# A nanobody against a UBP-type domain

A tryptophan on a strand, with a second tryptophan in the adjoining loop, was the landmark of the binding site on the target, a UBP-type domain-containing protein. All structures and binding effects described here came from computation, not measurement.

Target sequence: MRSRAGRATRRAQDTGAPPTCEHLATLNADPSPNTPSSCEGCAELGEVTWAHLRMCMTCGHVGCCDSSPHQHATEHFRRSGHPVMRSAEPGESWRWCYIDLRVG

Starting nanobody: QLQLVESGGGLVQPGGSLRLSCEASGFTFRFSTMYWYRQAPGKQRELVAFITNRANAYYADSVKGRFTISRDNAKNTVYLQMNSLRPEDTAIYYCAKVGDYRGIIYAYWGKGTPVTVSS

Structure prediction before any mutation:
């Protein structure tokens, strides 16, 4: 009672948590942050206030999060297309894919 | 508590137009980046457009020049104006919000509004 469609659908369905998205799964870079603890876009505006920092996993750009007034991390995604960022906050190791809206 | 309610989908002929709306509640809309995604039958969900809290927009290459995202903060509503529609635009369109609260990132999705483009 086995069918190819059933097996392929079962893997694609992933009856548990969704599989890691391709962008997170294929990312093999760990670049150095361009700044140690500041938002690059905010610095260009002469501003020093943000909620949290994120780092682009393609190029090391450091930008402020979406709870911040300027949302420079998302603006970097908008301009560059680089799909994955990680938290740049102490003690956090999670990553985020803008394309699939997935944490990894 | 948090709700995203899409509307405005329907059946339209190629070359036609539709305007989708997403009414939001349960969060501070004017500070949030708002997203439109779509999922065609048998395909992966794909990003269509998003608009930041400062009204800066992003568009996927497949929709640039035909779709316009906008927001009305007084109505807690984000819009997607879809012009020059093609059969390949047929999909369920989802509004989404990404939250970043105390270092926790999450996504909320609406239930979607179906769009069919066919003769």
């Amino acid at each position: 009672m086995r069918s190819r469609a059933g097996r392929a659908t079962r893997r694609a369905q992933d009856t548990g948590a969704p599989p890691t998205c391709e962008h997170l799964a294929t990312l093999n870079a760990d670049p150095s942050p361009n700044t140690p603890s500041s938002c690059e876009g905010c610095a260009e505006l002469g501003e020093v206030t943000w909620a949290h920092l994120r780092m682009c996993m393609t190029c090391g750009h450091v930008g402020c999060c979406d709870s911040s007034p300027h949302q420079h991390a998302t603006e970097h995604f908008r301009r560059s297309g680089h799909p994955v960022m990680r938290s740049a906050e102490p003690g956090e190791s999670w990553r985020w894919c803008y394309i699939d809206l997935r944490v990894g | 508590q948090l709700q995203l309610v899409e509307s405005g989908g329907g059946l339209v002929q190629p070359g036609g137009s539709l305007r989708l709306s997403c009414e939001a509640s349960g969060f501070t809309f004017r500070f949030s980046t708002m997203y439109w995604y779509r999922q065609a039958p048998g395909k992966q969900r794909e990003l269509v457009a998003f608009i930041t809290n400062r009204a800066n927009a992003y568009y996927a290459d497949s929709v640039k020049g035909r779709f316009t995202i906008s927001r009305d903060n007084a109505k807690n509503t984000v819009y997607l104006q879809m012009n020059s529609l093609r059969p390949e635009d047929t999909a369920i369109y989802y509004c989404a919000k990404v939250g970043d609260y105390r270092g926790i990132i999450y996504a909320y999705w609406g239930k979607g509004t179906p769009v069919t483009v066919s003769s």

Residues are numbered sequentially along each chain, not by an antibody scheme. Each candidate was made from, and compared with, the best design so far, called the baseline.

## CDR3 at the target's arginine and tryptophans

The first candidate carried D100I in CDR3. The aspartate had formed a salt bridge with target R54, rested against C65 and hydrogen-bonded through its backbone to S67. In silico, the mutation lowered affinity. No reliable placement emerged, plausibly because isoleucine offered the arginine no complementary charge.

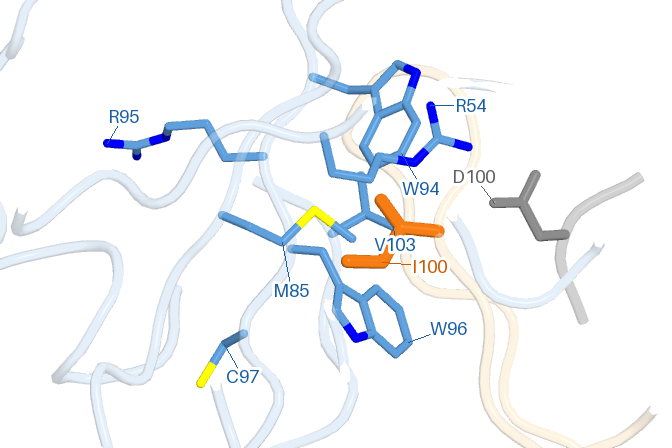
D100I laid onto the baseline pose, with the old side chain gray, the new one orange and target residues, including R54, W94 and W96, blue. Here and below, any dashes link polar atoms that lie close in one sampled model; the text goes by what most predictions agree on, which may be fewer bonds.

D100L replaced the same salt-bridging aspartate with leucine. With it introduced, predicted affinity fell. The binding mode was again uncertain. Two differently branched hydrocarbons had fared alike, suggesting that the missing carboxylate mattered more than shape.

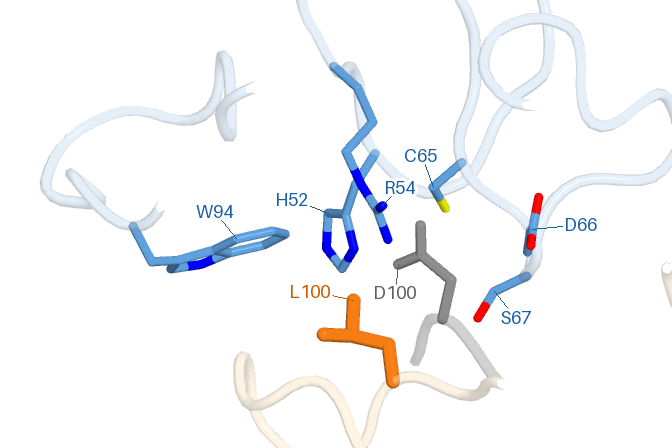
D100L near target R54, C65 and S67.

I105P changed a CDR3 residue lying against target W94 and W96. This mutation was expected to strengthen the complex greatly, and it entered the baseline. Proline kept both contacts and binder I104 now met W94, although binder D100 lost its backbone bond to S67. Proline rings sit well on aromatic faces, and this one may also have favored a suitable loop shape.

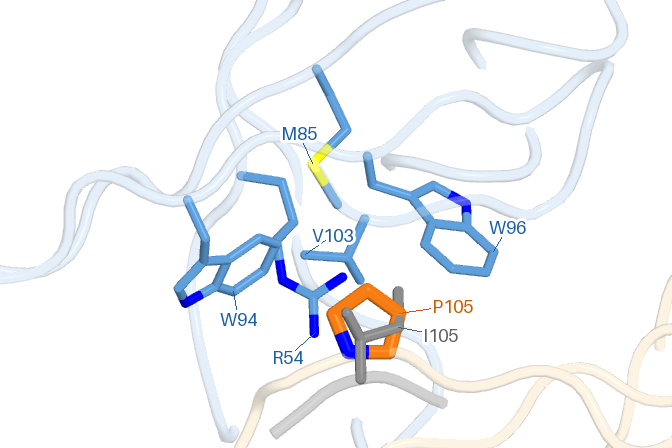
I105P beside target W94 and W96.

The next candidate combined T52Y, at a CDR2 residue grazing target E75 and R78, with V98I, at a CDR3 residue set against target W96 and L101. In silico, affinity dropped sharply. The complex could not be modelled with confidence. Either larger side chain might have crowded the interface.

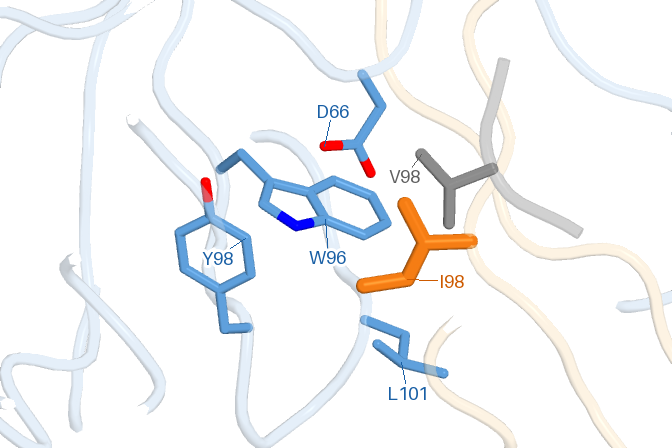
V98I near target W96, Y98 and L101.

I104T and P105I together altered the binder's contacts with the tryptophans: I104 had touched target W94, and P105 both W94 and W96. With the pair introduced, predicted affinity fell. I105 reached both rings, but T104 only brushed W94. The binder shifted, gaining contacts with target Q71, T74 and F77 while its Y35 and V98 left target L101. Removing proline probably contributed, given the earlier comparison with isoleucine.

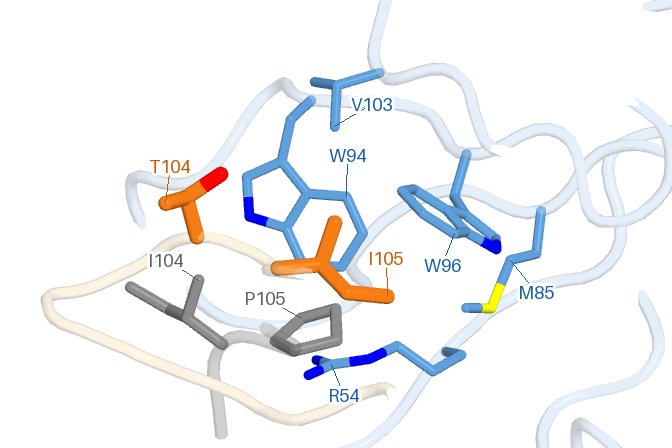
I104T and P105I beside target W94 and W96.

## CDR2 along the target helix

F50N and Y58F came together in CDR2, where F50 had lain against target F77 and R78 and Y58 had skimmed R78. The pair was expected to weaken the complex. F58 settled against R78, but N50 lost F77 and scarcely reached R78, and contacts with target Q71 and T74 disappeared. Losing the ring at position 50 was a plausible cause, though not isolated here.

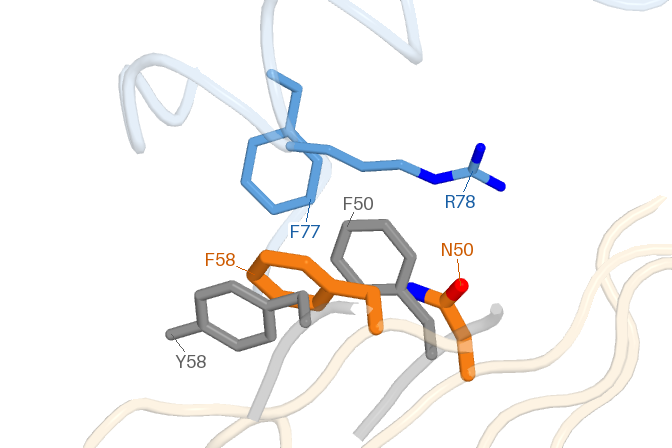
F50N and Y58F beside target F77 and R78.

F50Q changed only the ring that met target F77 and R78. In silico, it lowered affinity. Glutamine made glancing contact with both, and the binder moved, again losing contacts with Q71 and T74. A flexible amide apparently could not replace a broad aromatic surface against this helix.

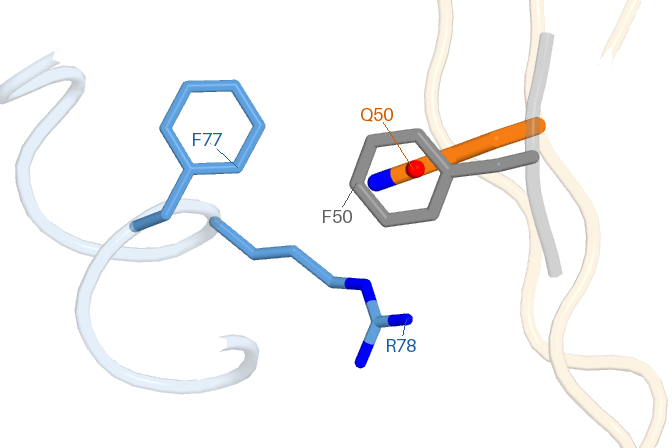
F50Q beside target F77 and R78.

## CDR1 and the margins of the interface

M34V altered a CDR1 residue with no persistent target contact. With valine introduced, predicted affinity held about steady, and the baseline was retained. Valine also stayed clear of the target, which probably explained the indifference.

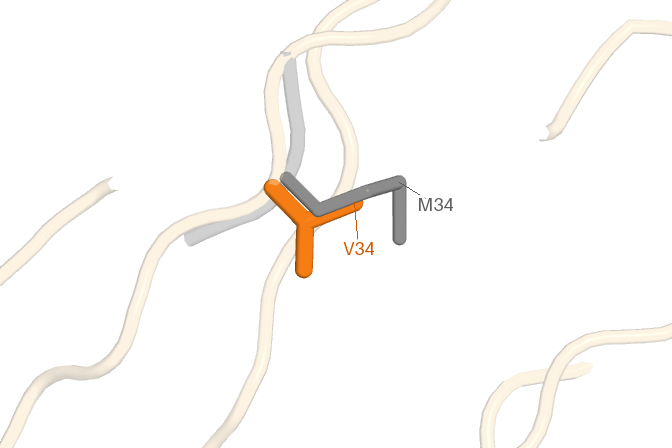
M34V, with no target residue near enough to draw.

F31Y was paired with A57S. Binder F31 had hydrogen-bonded through its backbone to target Q71, while A57 in CDR2 had lightly touched R78. The pair was expected to leave the complex about as strong, and was not kept. Both interactions survived, the first needing no particular side chain, although binder T33 and N53 lost their packing against target T74 and Q71.

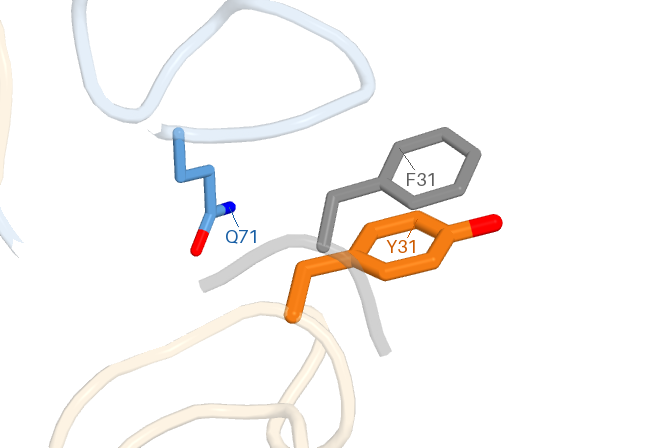
F31Y near target Q71.

A96Y changed the base of CDR3, where alanine had just reached target L101. In silico, affinity fell steeply. No dependable pose was found; the space around a methyl group may have been too small for tyrosine.

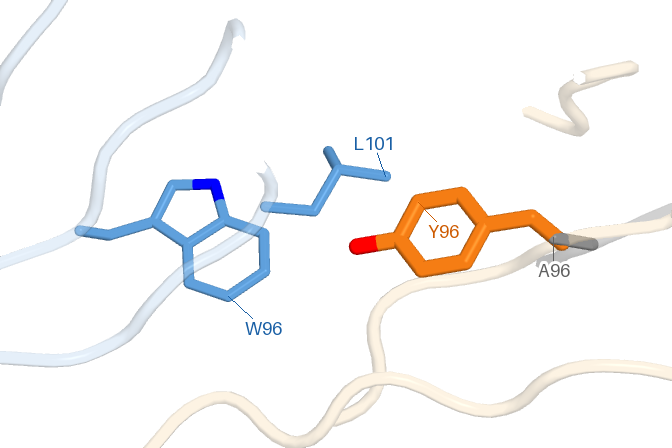
A96Y near target W96 and L101.

F31D and Y58W revisited the binder's backbone bond to target Q71 and its slight contact with R78. With both introduced, predicted affinity rose, and this candidate became the baseline. D31 preserved the bond, while W58 lay more fully against R78. An indole offers arginine a broad face, but the gain could not be assigned to either mutation alone.

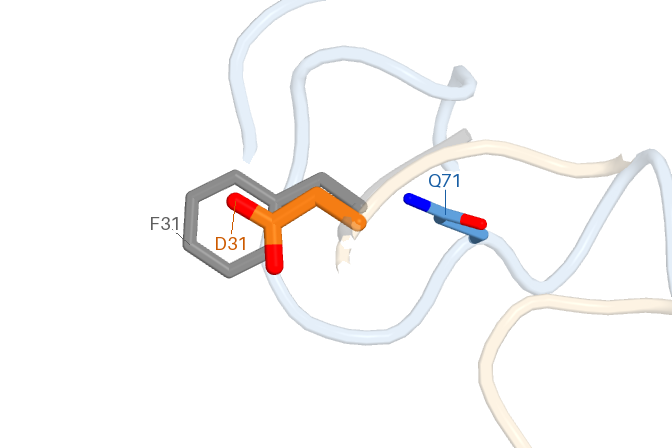
F31D near target Q71.

## CDR2 and CDR3 against the aromatic patches

N56W and P105W replaced binder residues that had rested on target R78 and on the W94 and W96 pair, respectively. They were expected to weaken the complex greatly. The binder had no trustworthy placement, perhaps because one or both indoles were too bulky.

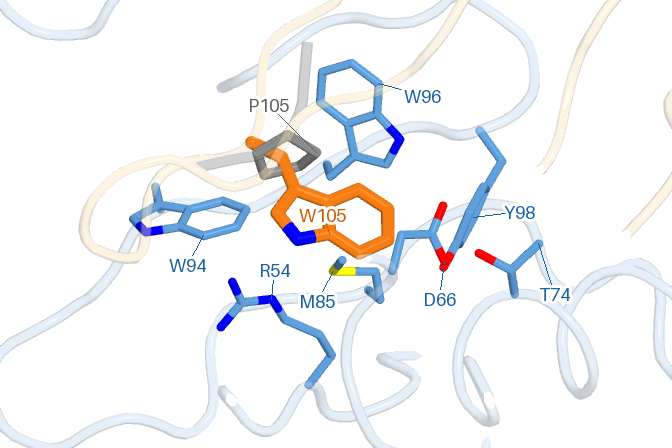
P105W near target W94, W96 and Y98.

F50S put serine in place of the ring adjoining target F77 and R78. In silico, it lowered affinity. Serine kept only a faint contact with R78. The binder shifted, its framework reaching target G16 and P18, while hydrogen bonds to Q71 and I99 and a contact with T74 were lost. Like the amides, serine seemed to offer the helix too little nonpolar surface.

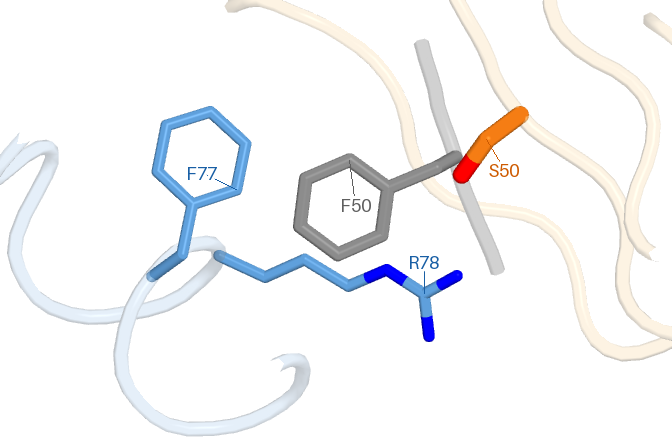
F50S beside target F77 and R78.

P105L exchanged the proline on target W94 and W96 for leucine. With it introduced, predicted affinity held about steady, and proline stayed. Leucine touched both rings in a shifted pose. Binder Y106 gained target A5, while binder D100 lost a hydrogen bond to S67 and I104 left W94. Proline was thus apparently not essential; isoleucine may have suffered from branching next to the backbone.

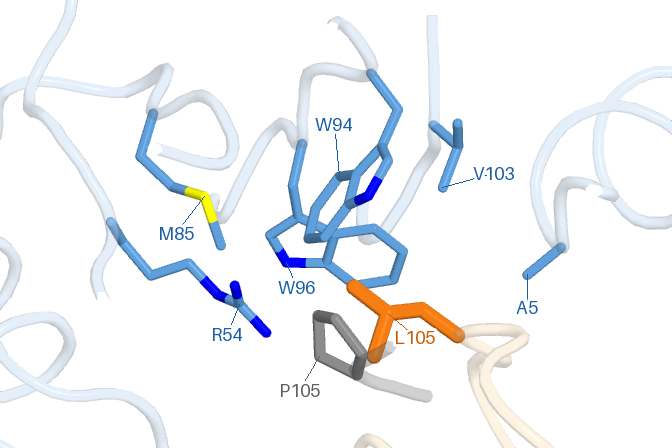
P105L with target W94, W96 and A5.

P105W then replaced the same proline, on the same two rings, as a single mutation. It was expected to weaken the complex greatly. Tryptophan touched target C65, D66, M85 and Y98 as well as both rings, but the binder moved and its D100 lost the bond to S67. The extra contacts probably came at the cost of overall fit.

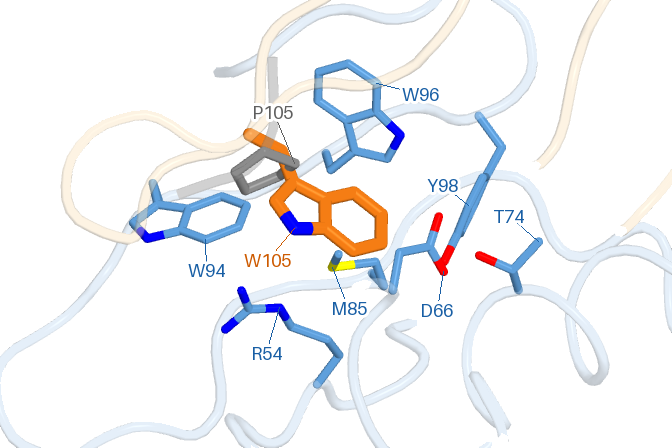
P105W among target D66, M85, W94, W96 and Y98.

## The CDR3 stem

G99A added a methyl group at a binder position with no lasting target contact. In silico, it raised affinity, and it joined the baseline. Alanine made no lasting contact either, so contacts did not explain the gain. It may have restrained the loop between binder V98 and D100.

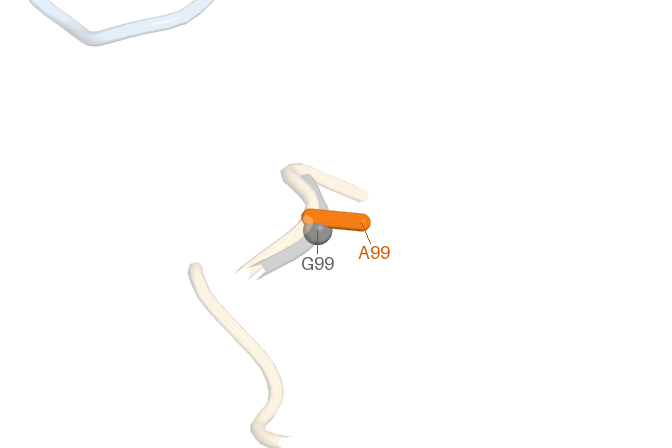
G99A, with no target residue near enough to draw.

D100P was combined with A107V. Binder D100 had paired with target R54 and hydrogen-bonded to S67, while A107 had leaned on L101. With both introduced, predicted affinity fell sharply. V107 reached W96 as well as L101, but P100 merely grazed S67. Despite new contacts with target P69 and V103, the binder lost its salt bridge, hydrogen bonds to target R54 and I99, and the contact of V98 with L101. Losing aspartate was the likelier cause, in keeping with the earlier single mutations there.

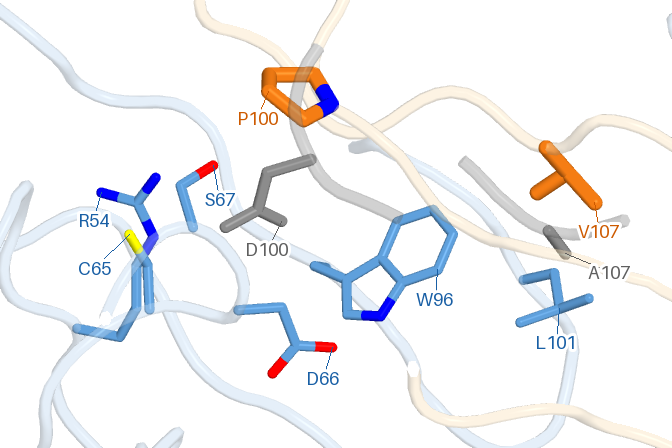
D100P and A107V near target R54, S67, W96 and L101.

## The interface as a whole

The best design carried I105P, F31D, Y58W and G99A. It was predicted to bind far better than the starting nanobody, through a confidently modelled interface.

Final nanobody: QLQLVESGGGLVQPGGSLRLSCEASGFTFRDSTMYWYRQAPGKQRELVAFITNRANAWYADSVKGRFTISRDNAKNTVYLQMNSLRPEDTAIYYCAKVADYRGIPYAYWGKGTPVTVSS

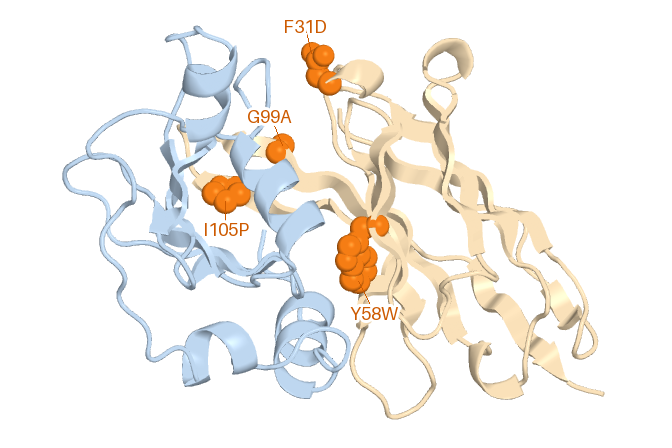
The final complex, with the target pale blue, the binder pale orange and the mutated side chains as orange spheres.

The predictions favored aspartate at binder position 100, facing target R54 and S67, and proline or leucine at 105, against W94 and W96. Along the helix, they favored phenylalanine at binder position 50 for target F77 and R78, and tryptophan at 58 in company with D31. Alanine was preferred to glycine at 99. In the final model, binder Y35, Y37, V98, A107 and W109 gathered around target L101, with Y37 also hydrogen-bonding to the backbone of target Y98 and I99.

The predictions disfavored hydrophobic replacements at binder position 100, polar ones at 50, isoleucine or tryptophan at 105, and tyrosine at 96. Overall, they favored a binder that answered target R54 with a negative charge and covered the aromatic patches without crowding them.